Interviewer: Let's start with the two chains. The target is a bacterial DUF99 family protein, possibly one domain of it, with this sequence: MNRRITHVAGFDDAPFPRDHRGPVLVVGTVFAGSRLEGVLSTRVRRDGINATERLARSLTGSRHFPQLQAILLQGIAFAGFNVVDLAALHRETGLPVLVVARRPPDLAAIRRALLEHVPGGLRKWRLIEAAGPMEPIAGVQVQRQGLDPEDARMLVEALQIHGKLPEPLRTAHLIAGGIATGESRHRP
The binder is a 91-residue minibinder, and its starting sequence is: QSEEPRELLEMLLEKAKRKGKSPEFTELLRKLFNDPEFIKFLRSLMDGDDDDDDVVVVVVPSGEDAEEVLIFIFAAVKDFIKEEKKKKKKK

A model of the two together, with the target as the first chain:
Amino acid sequence: MNRRITHVAGFDDAPFPRDHRGPVLVVGTVFAGSRLEGVLSTRVRRDGINATERLARSLTGSRHFPQLQAILLQGIAFAGFNVVDLAALHRETGLPVLVVARRPPDLAAIRRALLEHVPGGLRKWRLIEAAGPMEPIAGVQVQRQGLDPEDARMLVEALQIHGKLPEPLRTAHLIAGGIATGESRHRP
Amino acid sequence: QSEEPRELLEMLLEKAKRKGKSPEFTELLRKLFNDPEFIKFLRSLMDGDDDDDDVVVVVVPSGEDAEEVLIFIFAAVKDFIKEEKKKKKKK
């Protein structure tokens, strides 16, 4: 039984304008413990259905894949309502998946938006349900696939280097935000 | 593959000098721009997204400044692309 997961990838999507349609940048970061070892990029469709496939392909096609032990996602949905199928991502990569959020989502509001306003929203809602409940672990909210709560807690705590958000997700967020902010009202 | 990444590196080195970045910071910049995988990654971003999958993978050299250097580079990429398009229009 190996209780130490050290090689992980974390993913976050870049900001996009409210009326943007089409591809949205997603940044992945590969960490070995506290050390950044690589950066991945892919694109997923705004409110589309391809996030699971694109995340899986970015990982399995990466030279980092043989060392990876877990996947971290900042939220279950990318680019608006492109909802990740955690079971499929786990199955296709063979890796445990943790969804991390700072706060519990308003699931009733999400369900309402998906069922009332999003084409294919019922299937997307079922993916969110299948991901299981949000569990408070180490000061963040977690959904888990393929990893028990004790191992998830140990992984999250080991990666909380600069705050509550695990470092691979914090770094992915910063990189994704840096790329996006180079376009707008004030420059970096 | 030679001219655009070199121009971006020179712009980044000038920015790093103006912002007082350490020699270790600028050395990591140079290491990344000597990595063919990183150049492929930059070209993917500079050419824009198309109908193909642009899964790009970069191995990051070790260093305490790696995250800061990557954020610094990626913050500049979009502005660099816009400036290159302006040069082409003026011709």

Designer: Every structure and every binding effect we discuss is computed, not measured, so whether any of these designs really binds is unknown.

Interviewer: Where does the binder sit?

Designer: On a target surface made of a strand, roughly Leu36 to Arg43, and a helix, roughly Glu167 to Ile179, with Arg54, Arg57 and Arg63 nearby. The binder lays its own strand, residues 56 to 59, along the target strand, with backbone hydrogen bonds from Val56 to Ser41, Val58 to Val39 and Val60 to Glu37. Binder helix 3 brings Phe41 to the target strand. Binder helix 4 runs along the target helix, with Glu67 by Arg170, Ile71 on Leu174 and Phe74 on Ile175 and Ile179. In the loop before the strand, Asp53 pairs with Arg54 and Arg57.

Interviewer: The first variant puts lysine in place of Phe74, on helix 4. How does it fare?

Designer: The predicted effect is negative, so the starting design remains the parent. Phe74 rests against the target's Ile175 and Ile179. With lysine there, the prediction no longer settles on a reliable arrangement of the two chains. A likely reason is that a charged side chain is a poor match for two greasy isoleucines.

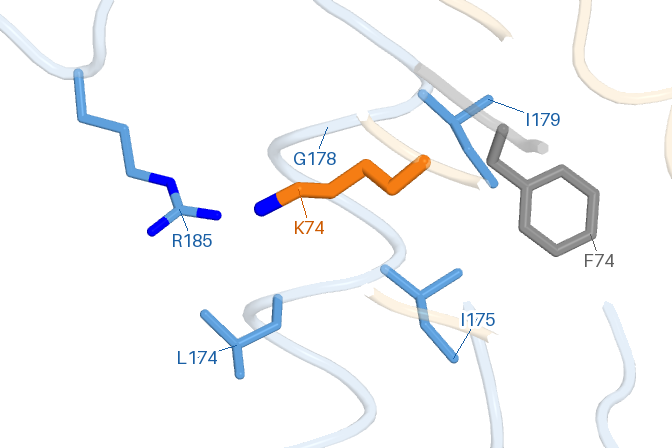
Close-up of lysine (orange) in place of the binder's Phe74 (gray), with target residues Leu174, Ile175, Gly178, Ile179 and Arg185 in blue. Each close-up shows one of several predicted models, with close polar atoms joined by dashes; a bond that most other predictions lack is treated as absent in the text.

Interviewer: Next, two swaps on the binder strand: threonine in place of Val56 and aspartate in place of Val57.

Designer: The predicted effect is positive, and both swaps carry forward into a new parent. Thr56 keeps the backbone pairing with the target's Ser41 and adds side-chain hydrogen bonds to that residue. Val57 only lies against Leu40 and Ser62. Asp57 keeps those neighbors and gains a hydrogen bond to Ser62, further ones with the backbone of Arg63, and a salt bridge to Arg63. Placing a negative charge beside an arginine probably helps, though this variant can't divide the credit between the two swaps.

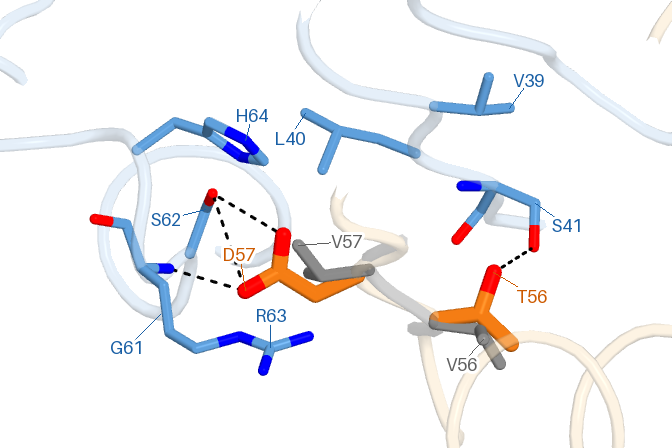
Close-up of aspartate in place of Val57 and threonine in place of Val56 on the binder, with target residues Val39, Leu40, Ser41, Gly61, Ser62, Arg63 and His64.

Interviewer: Now leucine in place of Asp54, in the loop before that strand.

Designer: The predicted effect is positive, and Leu54 joins the parent. The contacts don't explain it. Asp54 has no lasting contact with the target, and Leu54 only grazes Ser41, Thr42 and Arg43. Thr56 even loses one of its hydrogen bonds, the one to the backbone of Ser41.

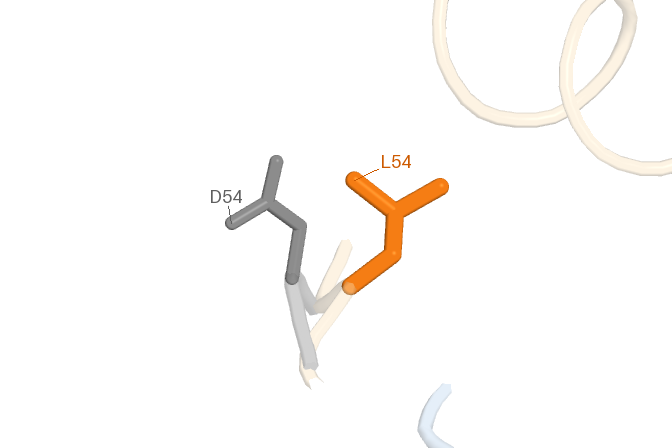
Close-up of leucine in place of the binder's Asp54, with no target residue close enough to be drawn.

Interviewer: Then a pair: valine in place of Leu45, on helix 3, and threonine in place of Val59, on the strand.

Designer: The predicted effect is positive, and both swaps are kept. Leu45 makes only slight contact with the target's Leu25 and Arg43, whereas Val45 sits firmly against Ile179. Val59 makes light contact with Glu37, Arg63 and His64, whereas Thr59 hydrogen-bonds to Arg63. Nearby, the binder's Ser44 gains a hydrogen bond to Arg43 while Asp49 loses one. A polar side chain plausibly suits the arginine better than valine does, but the two swaps arrive together and their shares are unknown.

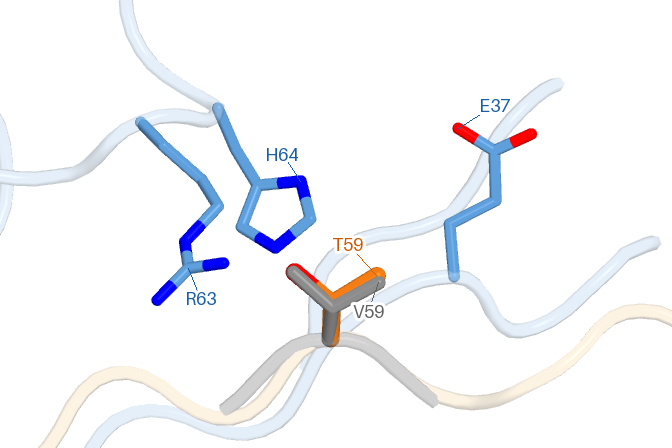
Close-up of threonine in place of the binder's Val59, with target residues Glu37, Arg63 and His64.

Interviewer: On helix 4, what about methionine in place of Glu67?

Designer: The predicted effect is negative, so the parent stands. Glu67 forms a salt bridge with the target's Arg170, hydrogen-bonds to Thr171 and lies against it, despite having the like-charged Glu167 close by. Met67 keeps only the packing on Thr171, and the binder's Leu70 loses its contact with Leu36. The probable cost is the charge: methionine has none to offer Arg170.

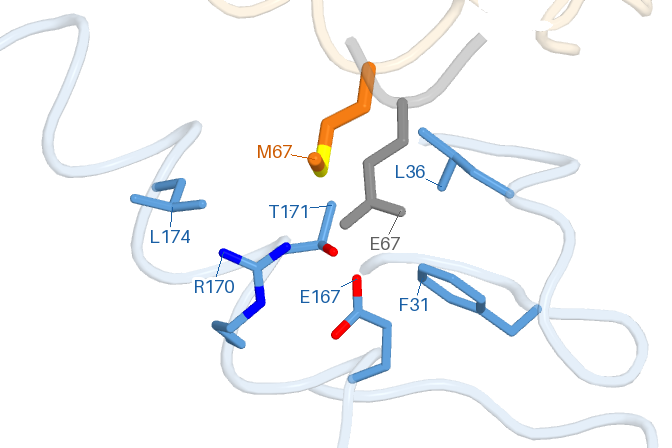
Close-up of methionine in place of the binder's Glu67, with target residues Phe31, Leu36, Glu167, Arg170, Thr171 and Leu174.

Interviewer: And tyrosine in place of Glu67, together with phenylalanine in place of Leu70, one turn further along the helix?

Designer: The predicted effect is negative again, and neither swap is kept. Tyr67 lies on Thr171 and Leu174 but gives up the salt bridge to Arg170 and the hydrogen bond to Thr171. Phe70 trades Leu70's contact with Leu36 for Val39 and Ile175. Elsewhere, Phe74 loses its contact with Ile175. Losing the charge at position 67 may again matter, but the share due to Phe70 can't be separated.

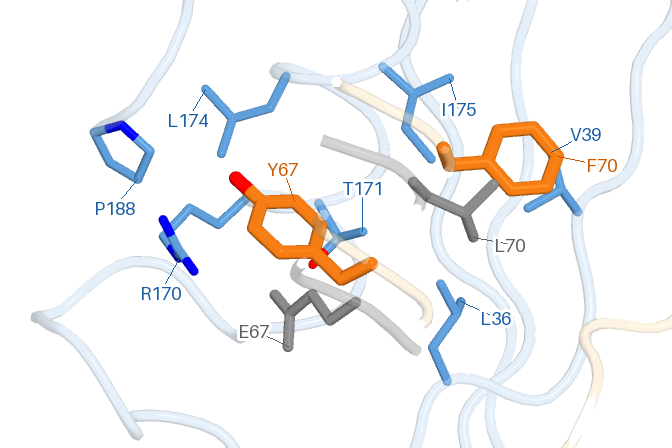
Close-up of tyrosine in place of Glu67 and phenylalanine in place of Leu70 on the binder, with target residues Leu36, Val39, Arg170, Thr171, Leu174, Ile175 and Pro188.

Interviewer: Back to the strand: tryptophan in place of Asp57, with glutamine in place of Lys85 near the end of helix 4.

Designer: The predicted effect is strongly negative, and the parent is unchanged. Trp57 still covers Leu40, Ser62 and Arg63, but Asp57's salt bridge to Arg63 and its hydrogen bonds there and to Ser62 are gone. Lys85's hydrogen bond to the target's Thr181 also disappears, and Phe41 loses its hold on Leu25 and Ile179. Tryptophan can't replace the negative charge facing Arg63, which is a likely part of the loss, though the glutamine may contribute.

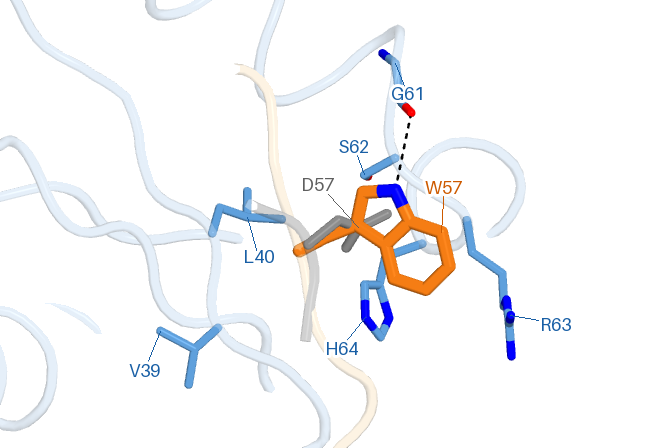
Close-up of tryptophan in place of the binder's Asp57, with target residues Val39, Leu40, Gly61, Ser62, Arg63 and His64.

Interviewer: What about alanine in place of Val58, mid-strand, combined with methionine in place of Glu67?

Designer: The predicted effect is negative, and the parent stays. Ala58 keeps the backbone pairing with Val39 and gains a backbone hydrogen bond to His64, but loses valine's packing on Val39. Met67 again lacks the salt bridge to Arg170. That methionine is already negative by itself in this same parent, so the lost charge is a reasonable suspect, and what the alanine adds or costs remains open.

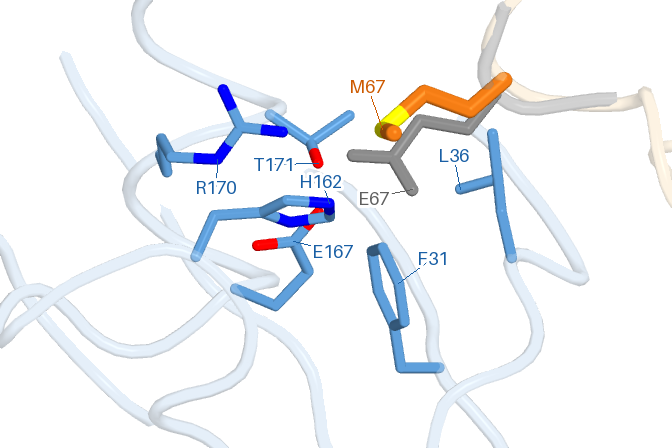
Close-up of methionine in place of the binder's Glu67, with target residues Phe31, Leu36, His162, Glu167, Arg170 and Thr171.

Interviewer: Now the two loop residues flanking the strand: leucine in place of Val55 and asparagine in place of Val60.

Designer: The predicted effect is strongly negative, and neither swap is kept. In the parent, Val55 only skims Ser41 and Thr42, while Val60 pairs its backbone with Glu37 and rests on Glu37 and Gly38. The variant gives no dependable placement on the target, so there are no new contacts to read. Asparagine lacks valine's greasy surface, which may hurt, but the pair can't be untangled.

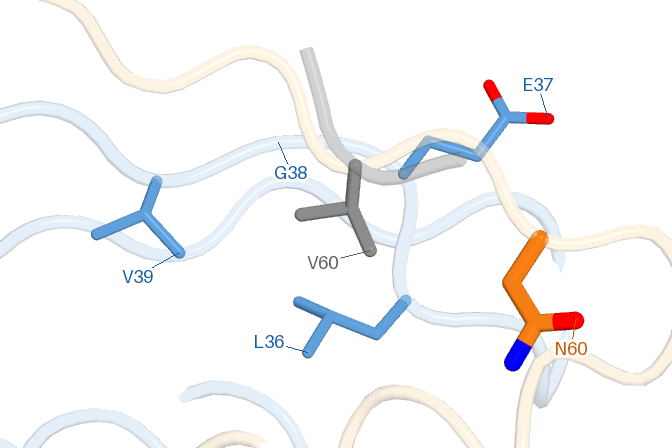
Close-up of asparagine in place of the binder's Val60, the variant laid onto the earlier design's pose, with target residues Leu36, Glu37, Gly38 and Val39.

Interviewer: Position 60 again, with arginine in place of Val60, plus methionine in place of Asp52 in the loop before the strand?

Designer: The predicted effect is negative, and the parent holds. Asp52 lies against the target's Pro23, forms a salt bridge with Arg45 and makes a backbone hydrogen bond to Arg54. Met52 has only a backbone pairing with Ser41. Arg60 loses Val60's contacts with Glu37 and Gly38 and just brushes Arg35. The whole binder also shifts on the target. Removing a negative charge near Arg45 is one plausible cause, but the two swaps can't be told apart.

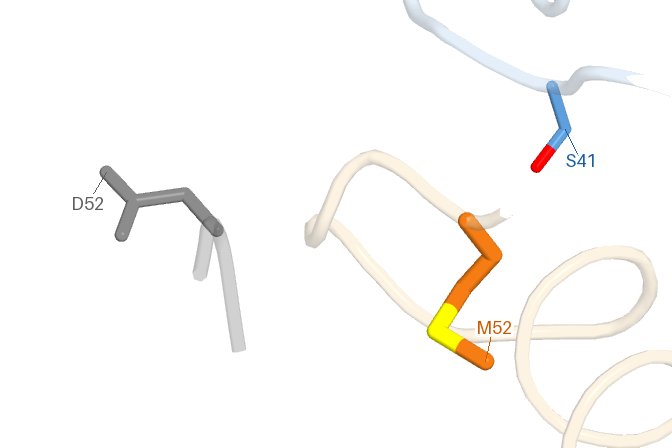
Close-up of methionine in place of the binder's Asp52, the old binder laid onto the new pose, with target residue Ser41.

Interviewer: On helix 3, tryptophan in place of Phe41, along with alanine in place of Val77 on helix 4.

Designer: The predicted effect is strongly negative, so both swaps are dropped. Phe41 sits against Leu25, Ser41 and Ile179 of the target. Trp41 keeps Ser41, adds a hydrogen bond to it and touches Val39, but loses Leu25 and Ile179. Val77 has only a faint contact with Gly178, and Ala77 has none. The binder shifts, and Asp52 loses its links to Arg45 and Arg54. Tryptophan's extra bulk may be the trouble, but the alanine comes with it.

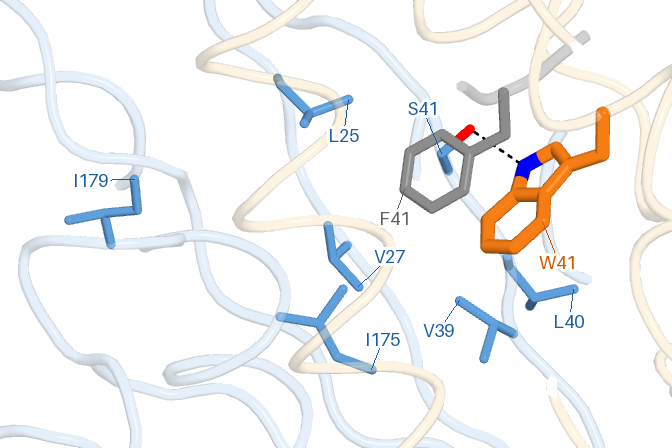
Close-up of tryptophan in place of the binder's Phe41, with target residues Leu25, Val27, Val39, Leu40, Ser41, Ile175 and Ile179.

Interviewer: Next is glutamine in place of Val55, as a single swap.

Designer: The predicted effect is positive, and Gln55 enters the parent. Where Val55 only skims Ser41 and Thr42, Gln55 packs against Thr42 and hydrogen-bonds to Arg57. Glu67 also gains contact with Leu36. The likely reason is polarity: glutamine can hydrogen-bond to the arginine, and valine's side chain can't.

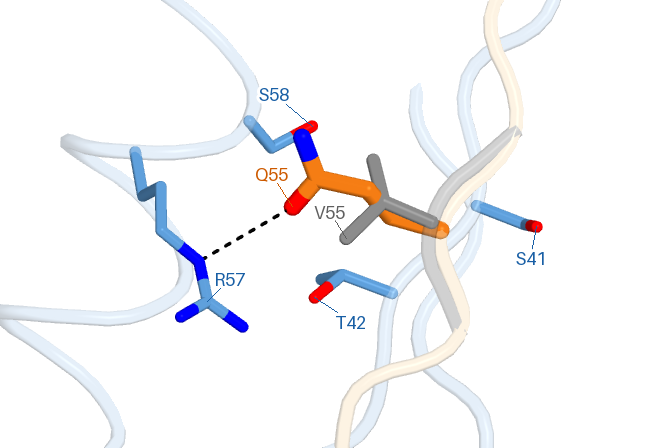
Close-up of glutamine in place of the binder's Val55, with target residues Ser41, Thr42, Arg57 and Ser58.

Interviewer: Leucine in place of Phe41, alone this time?

Designer: The predicted effect is neutral, so the parent keeps Phe41. Phenylalanine reaches Leu25, Ser41, Ile175 and Ile179, while Leu41 only lightly touches Val39 and Ser41. So much lost contact might suggest a penalty, and the contacts don't explain why none is predicted.

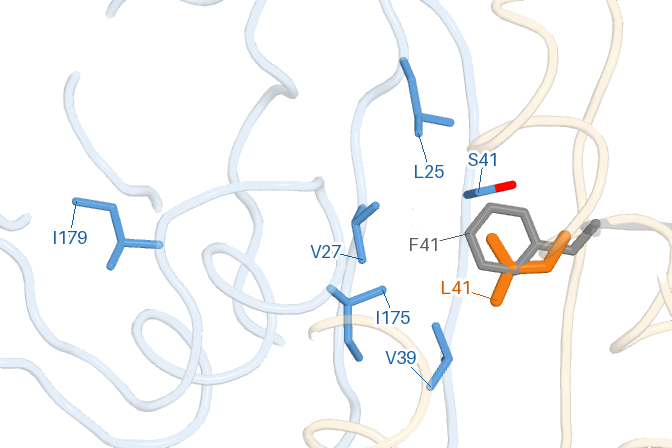
Close-up of leucine in place of the binder's Phe41, with target residues Leu25, Val27, Val39, Ser41, Ile175 and Ile179.

Interviewer: And glutamate in place of Asp50, in the loop after helix 3?

Designer: No real change: the predicted effect is neutral, and Asp50 stays. Glu50 fits more closely against the target's Pro23 than Asp50 does, while Leu70 loses its contact with Ile175. Both side chains carry the same negative charge, which may be why so little changes.

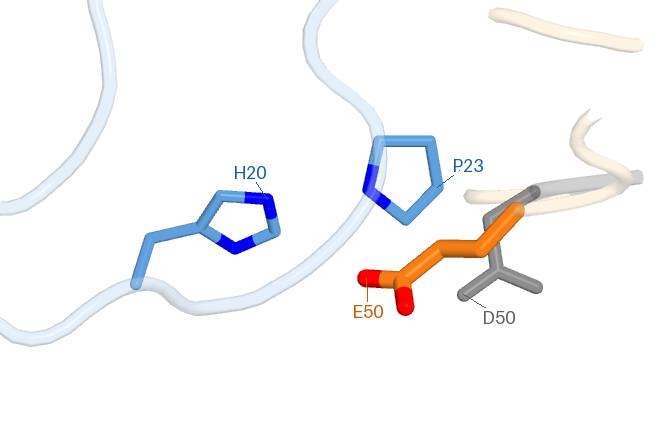
Close-up of glutamate in place of the binder's Asp50, with target residues His20 and Pro23.

Interviewer: What if leucine in place of Phe41 is joined by valine in place of Thr56?

Designer: The predicted effect is neutral once more, and the parent stays as it is. Leu41 now rests on Val39 alone. Val56 keeps the backbone pairing with Ser41 but loses threonine's side-chain hydrogen bond. Since the leucine is also neutral by itself, that side-chain bond seems to matter little, presumably because the backbone pairing survives.

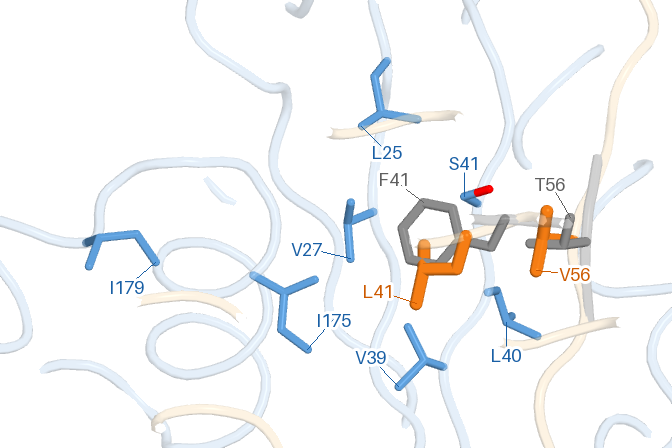
Close-up of leucine in place of Phe41 and valine in place of Thr56 on the binder, with target residues Leu25, Val27, Val39, Leu40, Ser41, Ile175 and Ile179.

Interviewer: Further down helix 4, glutamate in place of Lys82?

Designer: The predicted effect is negligible, and Lys82 stays. It has no lasting contact with the target, and Glu82 makes only marginal contact with Gly182. Reversing a charge probably matters little where neither side chain engages the target.

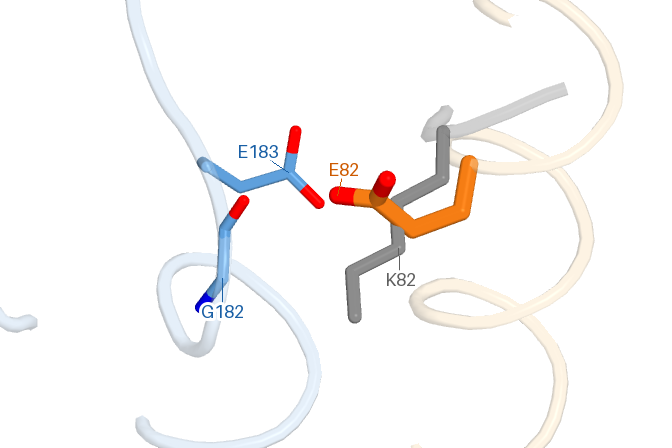
Close-up of glutamate in place of the binder's Lys82, with target residues Gly182 and Glu183.

Interviewer: And aspartate in place of Phe41?

Designer: The predicted effect is strongly negative, and the swap is rejected. Phe41's contacts with Leu25, Ser41, Ile175 and Ile179 have no counterpart, because the prediction can't place this variant reliably. A charged side chain is probably unwelcome among those greasy residues, whereas uncharged leucine is tolerated.

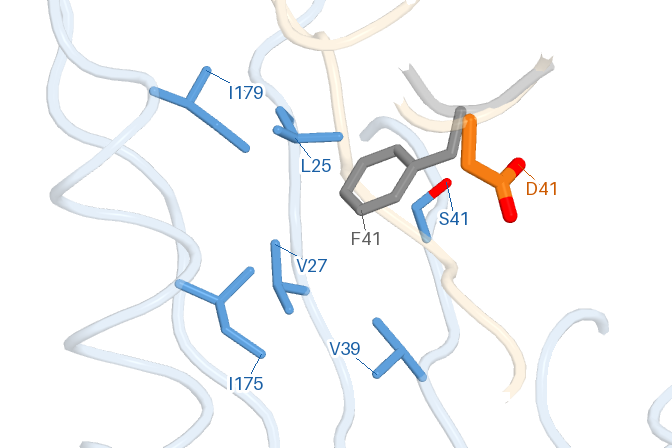
Close-up of aspartate in place of the binder's Phe41, the variant laid onto the earlier design's pose, with target residues Leu25, Val27, Val39, Ser41, Ile175 and Ile179.

Interviewer: That is the last variant. Which design is best overall?

Designer: The parent that gained Gln55. It carries Val45, Leu54, Gln55, Thr56, Asp57 and Thr59, and its predicted binding is far better than the starting design's. Its full sequence is: QSEEPRELLEMLLEKAKRKGKSPEFTELLRKLFNDPEFIKFLRSVMDGDDDDDLQTDVTVPSGEDAEEVLIFIFAAVKDFIKEEKKKKKKK

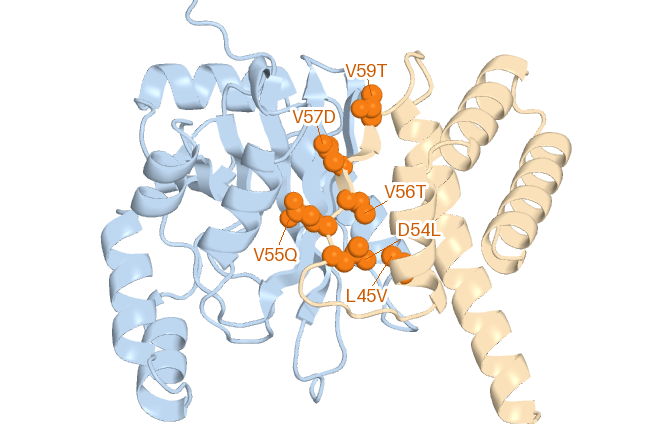
The whole final complex, target in pale blue and binder in pale orange, with the side chains that differ from the start as orange spheres.

Interviewer: So what does this target want from a binder?

Designer: The predictions favor a strand paired with the target's Glu37, Val39 and Ser41, flanked by side chains that suit the arginines. At position 57, they favor aspartate facing Arg63; tryptophan there does badly, though only tested alongside another swap. Glutamine at 55, near Arg57, is favored on its own evidence. Threonine at 59 looks helpful beside Arg63, but it arrives with Val45. Threonine at 56 seems optional.

On helix 4, keep glutamate at 67 for Arg170: methionine alone is negative, and tyrosine fails in a pair. Keep a greasy residue at 74, against Ile175 and Ile179, and avoid lysine there. On helix 3, position 41 accepts phenylalanine or leucine but not aspartate, and tryptophan is doubtful.

Valine at 60 and aspartate at 52 are safer kept, although their replacements are tested only in pairs. Leucine at 54 is favored for reasons the contacts don't show. Positions 50 and 82 tolerate the swaps tried, so they offer little to gain so far. In short, the predictions favor negative or polar side chains by the arginines, greasy ones by the isoleucines, and no charge buried among the latter.